The target is a DUF1868 domain-containing protein from Marseilleviridae, possibly a single domain of it.

Target sequence: MMKISQDGIYQPFYGVTVLSKNLDKETFLIEEEIWKSSLSSAFSPLPFESYHMTVFDLVVPENSQTKEKFGNFLSQNRVLLNKIAQECQKEREFVARLKRIYWTKGTLGIELEPCFDRRIRERISKRAGIKDNLGYTFHMTLAYRYKDRVLSEQEIESLKKVIRRVFPSGFAKFERPKLHMFESMREFICCE

Starting minibinder sequence: NDFDDDDRFRRIDRKLKEIRDGDFPSRRERLRELRRVLRELGIDFTDAQYEALFALNFGDDDR

Backbone model:
């Protein structure tokens, strides 16, 4: 299943995840900067309202990738998902240190070092029966890539300046972890 | 494209290190100093955000 088309159009992609929404107020400037810059020739910016840090990705079966089948998946797993949400309710809002801007074949984002108790991942892992990736790197995705071209640090410089303005402390602010569902990468709907 | 080269962020990191390494009577006094220093730099976190910053990034010897 593709998250974004070769023309930069976000596609249906269904799932559930535990994430923390970003709380900083000027993040619209980041989205705006990506649209204005040469980066938009290779990346399709996400809406600033969707900016978040994923805490733990839940597995979404490949055979649940229609709206009807996804609805059935949610229904069949209601008790488990409620228990995961209960684990999230034990947590508090937090901040995360900005480490660097990065880009891959798939995404453009900010690597983060969160100031929170990683044991929430272990608790979710045990309840869900999903292996905890101990090497997981926390991040906030800003855009998905749709064109494979070489980028330079010069193309990033104006974005870096905007990010410094939006996060003047060097930390980004996040809600407590919460269970979310999504039907594309553009929007995450809180299940609480 | 690391953020470690930013002068403002380096200044903040230095202050955080000074608070972590400093000699304070209690955890409460160290947290109060953290709050005071960051506020002087124009940074305003909620109590939960200060606690998150303090407990997980500095270590917490007062458990």
């Amino acid at each position: 299943m593709m998250k974004i088309s070769q023309d930069g159009i976000y596609q249906p992609f269904y799932g559930v995840t535990v994430l923390s929404k970003n709380l900083d107020k000027e993040t619209f400037l980041i989205e705006e900067e990506i649209w204005k810059s040469s980066l938009s020739s290779a990346f399709s910016p996400l809406p600033f309202e969707s900016y978040h840090m994923t805490v733990f990705d839940l597995v979404v079966p490949e055979n649940s990738q229609t709206k009807e089948k996804f609805g059935n998946f949610l229904s069949q797993n209601r008790v488990l998902l409620n228990k995961i949400a209960q684990e999230c309710q034990k947590e508090r809002e937090f901040v995360a240190r900005l480490k660097r801007i990065y880009w891959t074949k798939g995404t453009l984002g900010i690597e983060l070092e969160p100031c929170f108790d990683r044991r929430i991942r272990e608790r979710i892992s045990k309840r869900a029966g999903i292996k905890d990736n101990l090497g997981y790197t926390f991040h906030m995705t800003l855009a998905y890539r749709y064109k494979d071209r070489v980028l330079s640090e010069q193309e990033i410089e104006s974005l870096k300046k905007v990010i410094r303005r939006v996060f003047p402390s060097g930390f980004a602010k996040f809600e407590r972890p919460k269970l979310h569902m999504f039907e594309s990468m553009r929007e995450f709907i809180c299940c609480e | 494209n690391d953020f470690d080269d930013d002068d403002r962020f380096r200044r903040i990191d230095r202050k955080l290190k000074e608070i972590r390494d400093g000699d304070f009577p209690s955890r409460r006094e160290r947290l109060r100093e953290l709050r005071r220093v960051l506020r002087e730099l124009g940074i305003d976190f909620t109590d939960a955000q200060y606690e998150a910053l303090f407990a997980l990034n500095f270590g917490d010897d007062d458990r």

All structures and outcomes here are computed, so every statement about binding is a prediction with no affinity measurement behind it.

The binder's Gln49, in its third helix, hydrogen-bonds to the target's Glu93 and packs against Glu93, Val95 and Lys173. What does the replacement Q49I do?

The predicted effect is negative, and the variant has no reliable bound arrangement from which to read contacts. Isoleucine lacks glutamine's amide, which probably matters at a site flanked by charged target side chains. The starting sequence remains the working design.

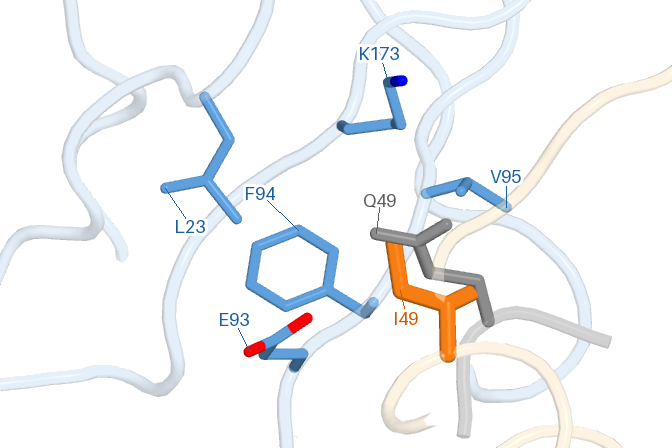
Q49I near the target's Glu93, Val95 and Lys173, with the old side chain in gray, the new one in orange and target residues in blue. Here and below, any dashes link polar atoms that lie close in one sampled model; the discussion ignores those that don't recur across predictions.

Asp6, in the binder's N-terminal loop, rests against the target's Arg164 and forms a salt bridge with it. How does D6L fare?

The modelled interface deteriorates sharply, leaving the binder's position uncertain. Leucine is close to aspartate in size but uncharged, so it may be a poor neighbour for this basic part of the target. Asp6 stays.

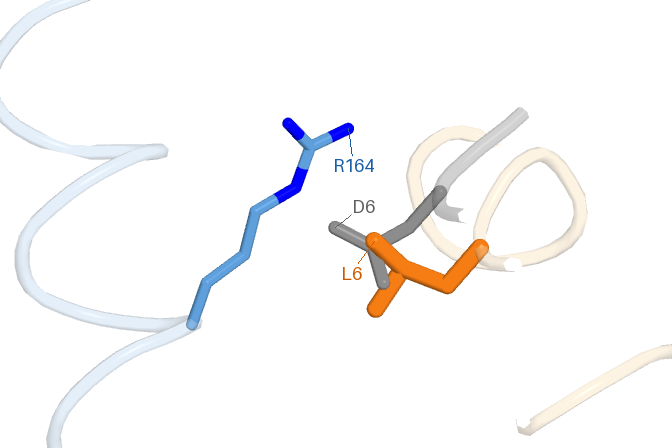
D6L beside the target's Arg164.

Phe9, in the binder's first helix, lies against the target's Leu98, Arg164, Pro168, Ser169 and Gly170, while Leu53 in the third helix touches the target's Phe171. What follows from F9M+L53K?

The pair underperforms badly in silico, yields no trustworthy complex and is dropped. Putting a charged lysine against a phenylalanine is a plausible cause, but this step cannot separate that from the change at position 9.

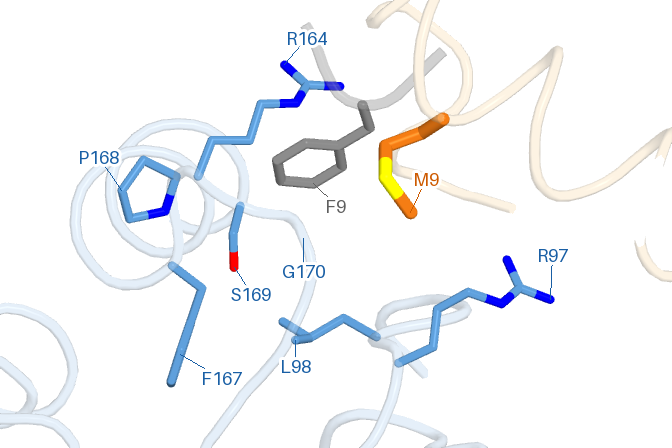
F9M, one of the paired replacements, with the target's Leu98, Arg164 and Pro168 to Gly170.

The binder's Asn1 packs on the target's Ile101 and hydrogen-bonds to its backbone through both main chain and side chain. What is the effect of N1S?

It is predicted to be harmless, though no advance, so Asn1 is retained. Ser1 keeps the main-chain bond but loses the other contacts with Ile101, and the binder's Asp2 stops packing on the target's Arg100. The asparagine side chain appears to contribute little.

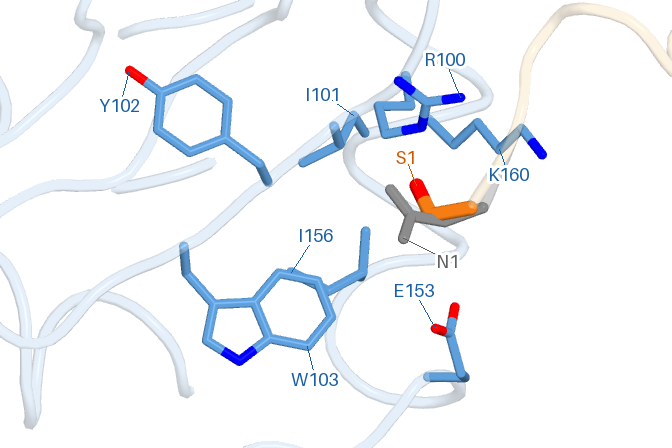
N1S near the target's Arg100, Ile101 and Lys160.

From the first helix, the binder's Arg8 donates a hydrogen bond to the backbone of the target's Pro168. How does the design respond to R8F?

The replacement is predicted to be harmful, and no dependable placement emerges. An aromatic ring can stack on proline, but it offers no conventional hydrogen bond to a carbonyl, and this spot may prefer a flexible polar side chain. Arg8 stays.

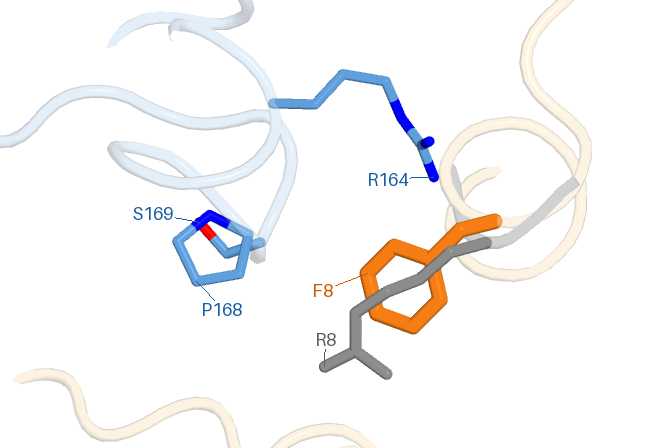
R8F with the target's Arg164, Pro168 and Ser169.

The binder's Phe3 nestles among the target's Leu98, Lys99, Arg100, Ile101, Lys160, Ile163 and Arg164, with a main-chain hydrogen bond to Lys99. Phe45, in a later binder loop, covers the target's Val95, Ser169, Phe171 and Lys173. What comes of F3H+F45M?

The predicted effect is strongly negative, with no convincing bound structure, and both phenylalanines stay. Histidine brings polar atoms into a pocket lined partly by leucine and isoleucine, while methionine gives up a flat packing face. Either or both could be responsible.

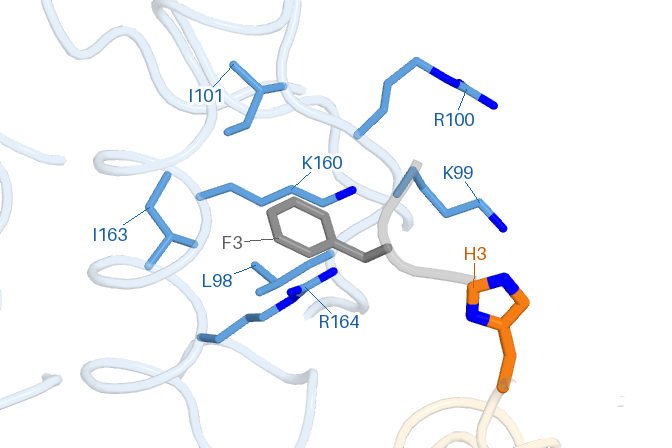
F3H, with the variant laid onto the earlier design's pose, among the target's Leu98 to Ile101, Lys160, Ile163 and Arg164.

This step returns to the binder's Arg8 and its hydrogen bond to the backbone of the target's Pro168. What about R8I?

It falls far behind the working design in silico and is discarded, its binding mode unresolved. Both an aromatic and an aliphatic residue have now lost ground here, suggesting that arginine's reach and polarity are worth more than added hydrophobic surface.

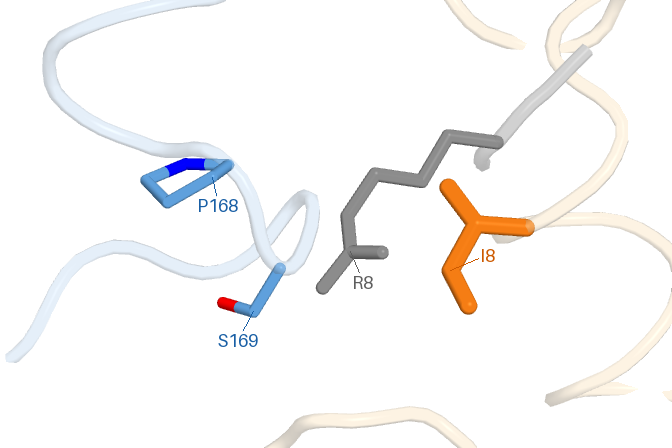
R8I next to the target's Pro168 and Ser169.

Ala52, in the binder's third helix, packs against the target's Phe94. What does A52T bring?

The modelled interface deteriorates severely, and the binder cannot be placed with confidence. Threonine branches at its first side-chain carbon, which may crowd a close approach to the target and is also less comfortable in a helix. Ala52 is kept.

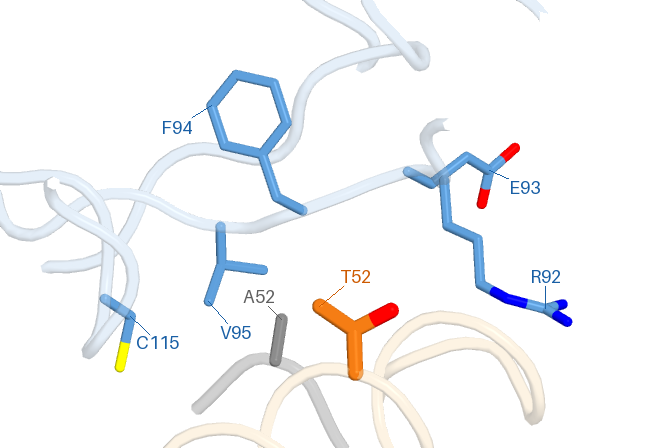
A52T with the target's Glu93, Phe94, Val95 and Cys115.

The binder's Leu53 makes a nonpolar contact with the target's Phe171. How does L53Y turn out?

It is predicted to be very harmful and gives no credible docked structure, so Leu53 remains. Two aromatic rings can pair well, but tyrosine may be too bulky or too polar for this space. The earlier lysine variant is consistent with a preference for leucine, although it carried a second replacement.

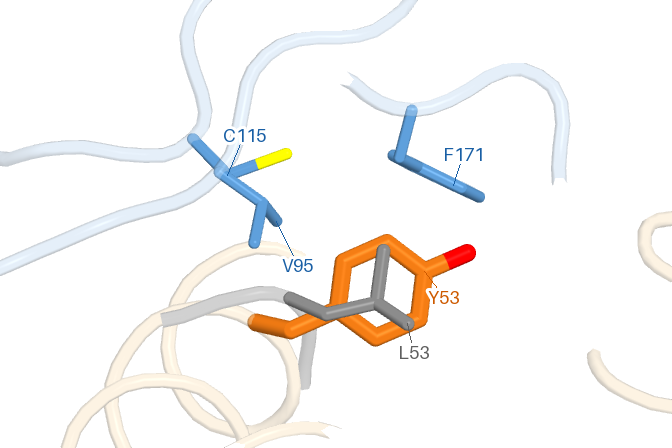
L53Y near the target's Val95, Cys115 and Phe171.

Back in the N-terminal loop, the binder's Asp6 still forms its salt bridge with the target's Arg164. What happens with D6F?

The variant underperforms by a wide margin in silico and is set aside, with no contacts that can be trusted. A ring could in principle lie against arginine, but the results with leucine and phenylalanine both suggest that this position prefers a small acidic residue.

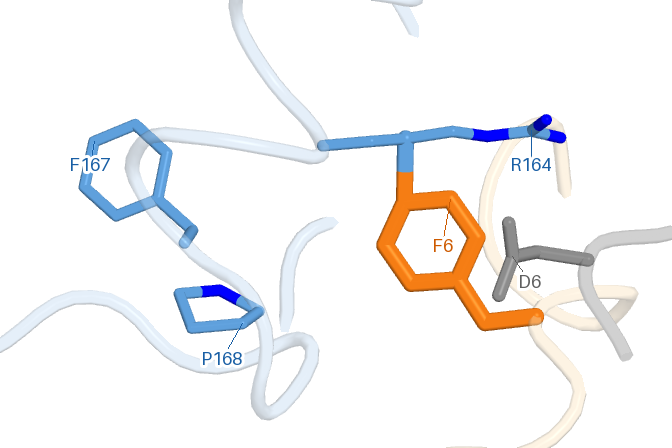
D6F with the target's Arg164, Phe167 and Pro168.

The binder's Ala52 sits against the target's Phe94. Where does A52S leave the design?

The modelled interface improves, and this variant becomes the working design. Ser52 still packs on Phe94 and adds hydrogen bonds to the backbone of the target's Val95 and Cys115. Elsewhere, the binder's Asn1 loses its side-chain bond to the target's Ile101, and the binder's Phe45 loses touch with the target's Phe171. A small hydroxyl probably satisfies nearby backbone groups. Threonine has a hydroxyl too, so its extra methyl is the likely reason the two behave so differently.

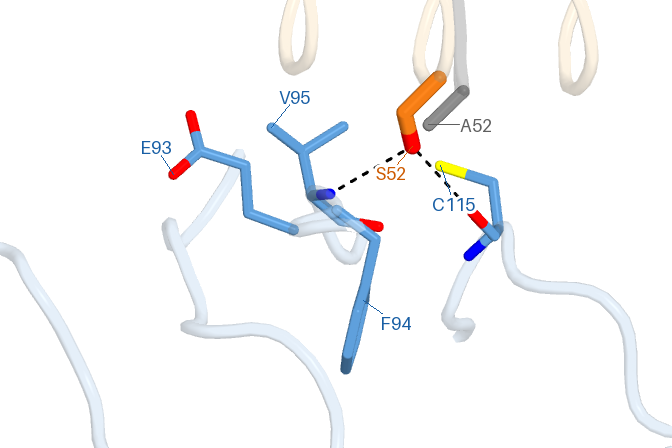
A52S with the target's Phe94, Val95 and Cys115.

With Ser52 in place, the binder's Gln49 still hydrogen-bonds to the target's Glu93 and packs on Glu93, Val95 and Lys173. What does Q49I do in this setting?

Its predicted effect is heavily negative, and Gln49 is retained. Ile49 packs on the target's Glu93, Phe94 and Val95, but the hydrogen bond and the Lys173 contact are gone, and the binder shifts. Its Asn1 and Asp2 gain contacts with the target's Lys99 and Arg100, while giving up the main-chain bond to Ile101, the salt bridge to Arg100 and the bond to Lys160. Isoleucine has lost in both backgrounds, suggesting that the amide helps hold the helix in place.

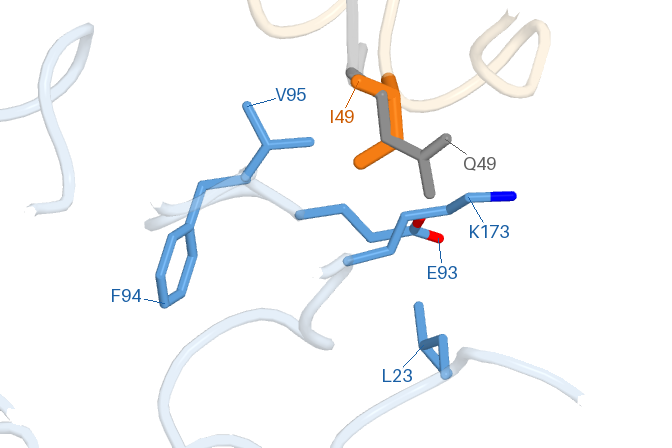
Q49I in the Ser52 background, with the target's Glu93, Phe94, Val95 and Lys173.

In the working design, the binder's Phe9 packs on the target's Arg164, Pro168, Ser169 and Gly170, and the binder's loop residue Ile43 also meets Ser169. What is the result of F9V+I43V?

The pair outperforms the working design in silico, and both valines are carried forward. Val9 only grazes the target's Pro168 to Gly170, and Val43 just brushes Ser169. The binder's N-terminus rearranges: Asn1 bonds to the backbone of the target's Leu98 and packs on Lys99, and Asp2 takes over from Phe3 the main-chain bond to Lys99. Asn1's main-chain bond to Ile101 and Asp2's salt bridge to Arg100 disappear.

These contacts do not clearly explain the gain. Smaller side chains may let the binder settle differently against the target's loop, but neither replacement can take the credit alone.

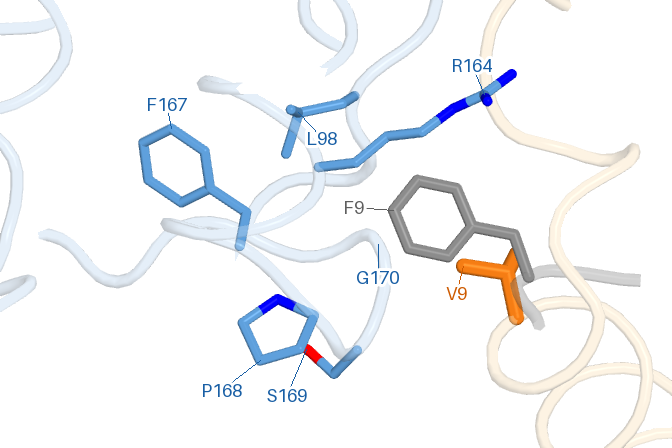
F9V, one of the paired replacements, with the target's Arg164 and Pro168 to Gly170.

Ile12, in the binder's first helix, packs on the target's Ser169, and the binder's Phe45 now lies against the target's Val95, Phe171 and Lys173. How does I12S+F45W compare?

The combination is predicted to be highly harmful, with no well-defined complex, and is not adopted. Serine removes nonpolar bulk from one site while tryptophan may overfill the other. Position 45 has changed only alongside other replacements, so its own tolerance remains unknown.

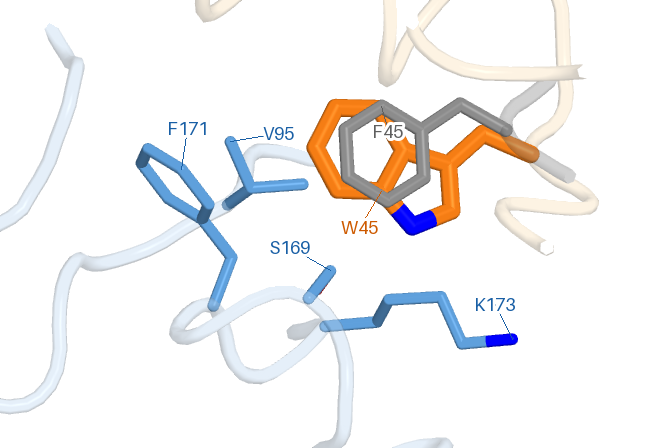
F45W, one of the paired replacements, with the target's Val95, Ser169, Phe171 and Lys173.

By now the binder's Asp6 makes only glancing contact with the target's Arg164. What does D6L do here?

The modelled interface deteriorates, so Asp6 stays. Leu6 does pack on Arg164, but the binder's Asp2 loses its backbone hydrogen bond to the target's Lys160. Since Asp6 has no salt bridge to lose here, that bond cannot be the whole explanation. Aspartate may also support the loop's shape or its general attraction to this basic patch.

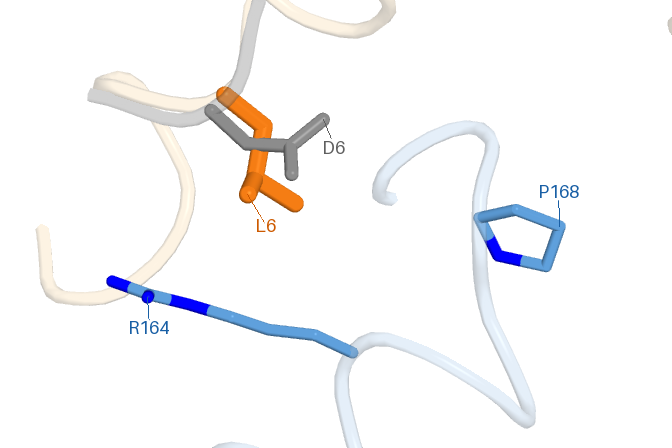
D6L in the Val9, Val43 and Ser52 background, with the target's Arg164 and Pro168.

Leu56, in the binder's third helix, packs on the target's Cys115. What is the outcome of L56Y?

The predicted effect is positive, and the replacement joins the working design. Tyr56 keeps the Cys115 contact and reaches the target's Glu113, packing against it and forming a hydrogen bond. The binder's Leu53 also gains a contact with the target's Val95. Tyrosine probably suits this site because its ring preserves the packing while its hydroxyl finds an acidic partner.

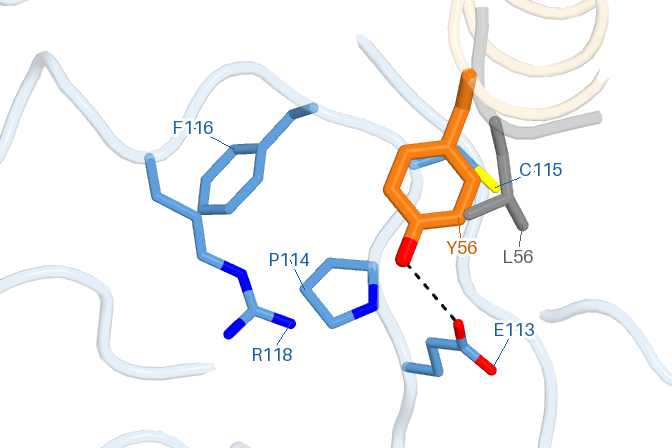
L56Y with the target's Glu113, Cys115 and Phe116.

The best design overall is F9V+I43V+A52S+L56Y, which far outperforms the start in silico and has a confidently predicted interface.

Final sequence: NDFDDDDRVRRIDRKLKEIRDGDFPSRRERLRELRRVLRELGVDFTDAQYESLFAYNFGDDDR

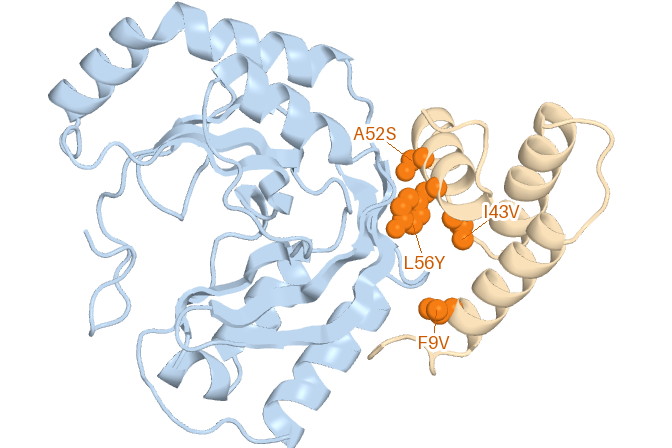
The whole final complex, with the target in pale blue, the binder in pale orange and side chains that differ from the start as orange spheres.

The predictions favor a binder that engages two parts of this target. At the first, the binder's Phe3 fills the pocket between the target's Leu98 to Ile101 and the helix bearing Lys160, Ile163 and Arg164, though it was never changed alone. Acidic residues suit the basic surroundings: the binder's Asp5 and Asp13 pair with the target's Arg164 and Arg97, and aspartate is preferred at position 6. Beside the target's Pro168 to Gly170 loop, the models favor the binder's Arg8, with valines at 9 and 43 taken together. Position 1 tolerates serine as well as asparagine.

At the second, they favor nonpolar packing by the binder's Phe45 and Leu53 on the target's Val95 and Phe171, bordered by well-placed polar groups. These are glutamine at binder position 49 for the target's Glu93, a small unbranched serine at 52 for the backbone of Val95 and Cys115, and tyrosine at 56 for Glu113. The predictions argue against hydrophobic replacements at 6, 8 and 49, threonine at 52 and tyrosine at 53.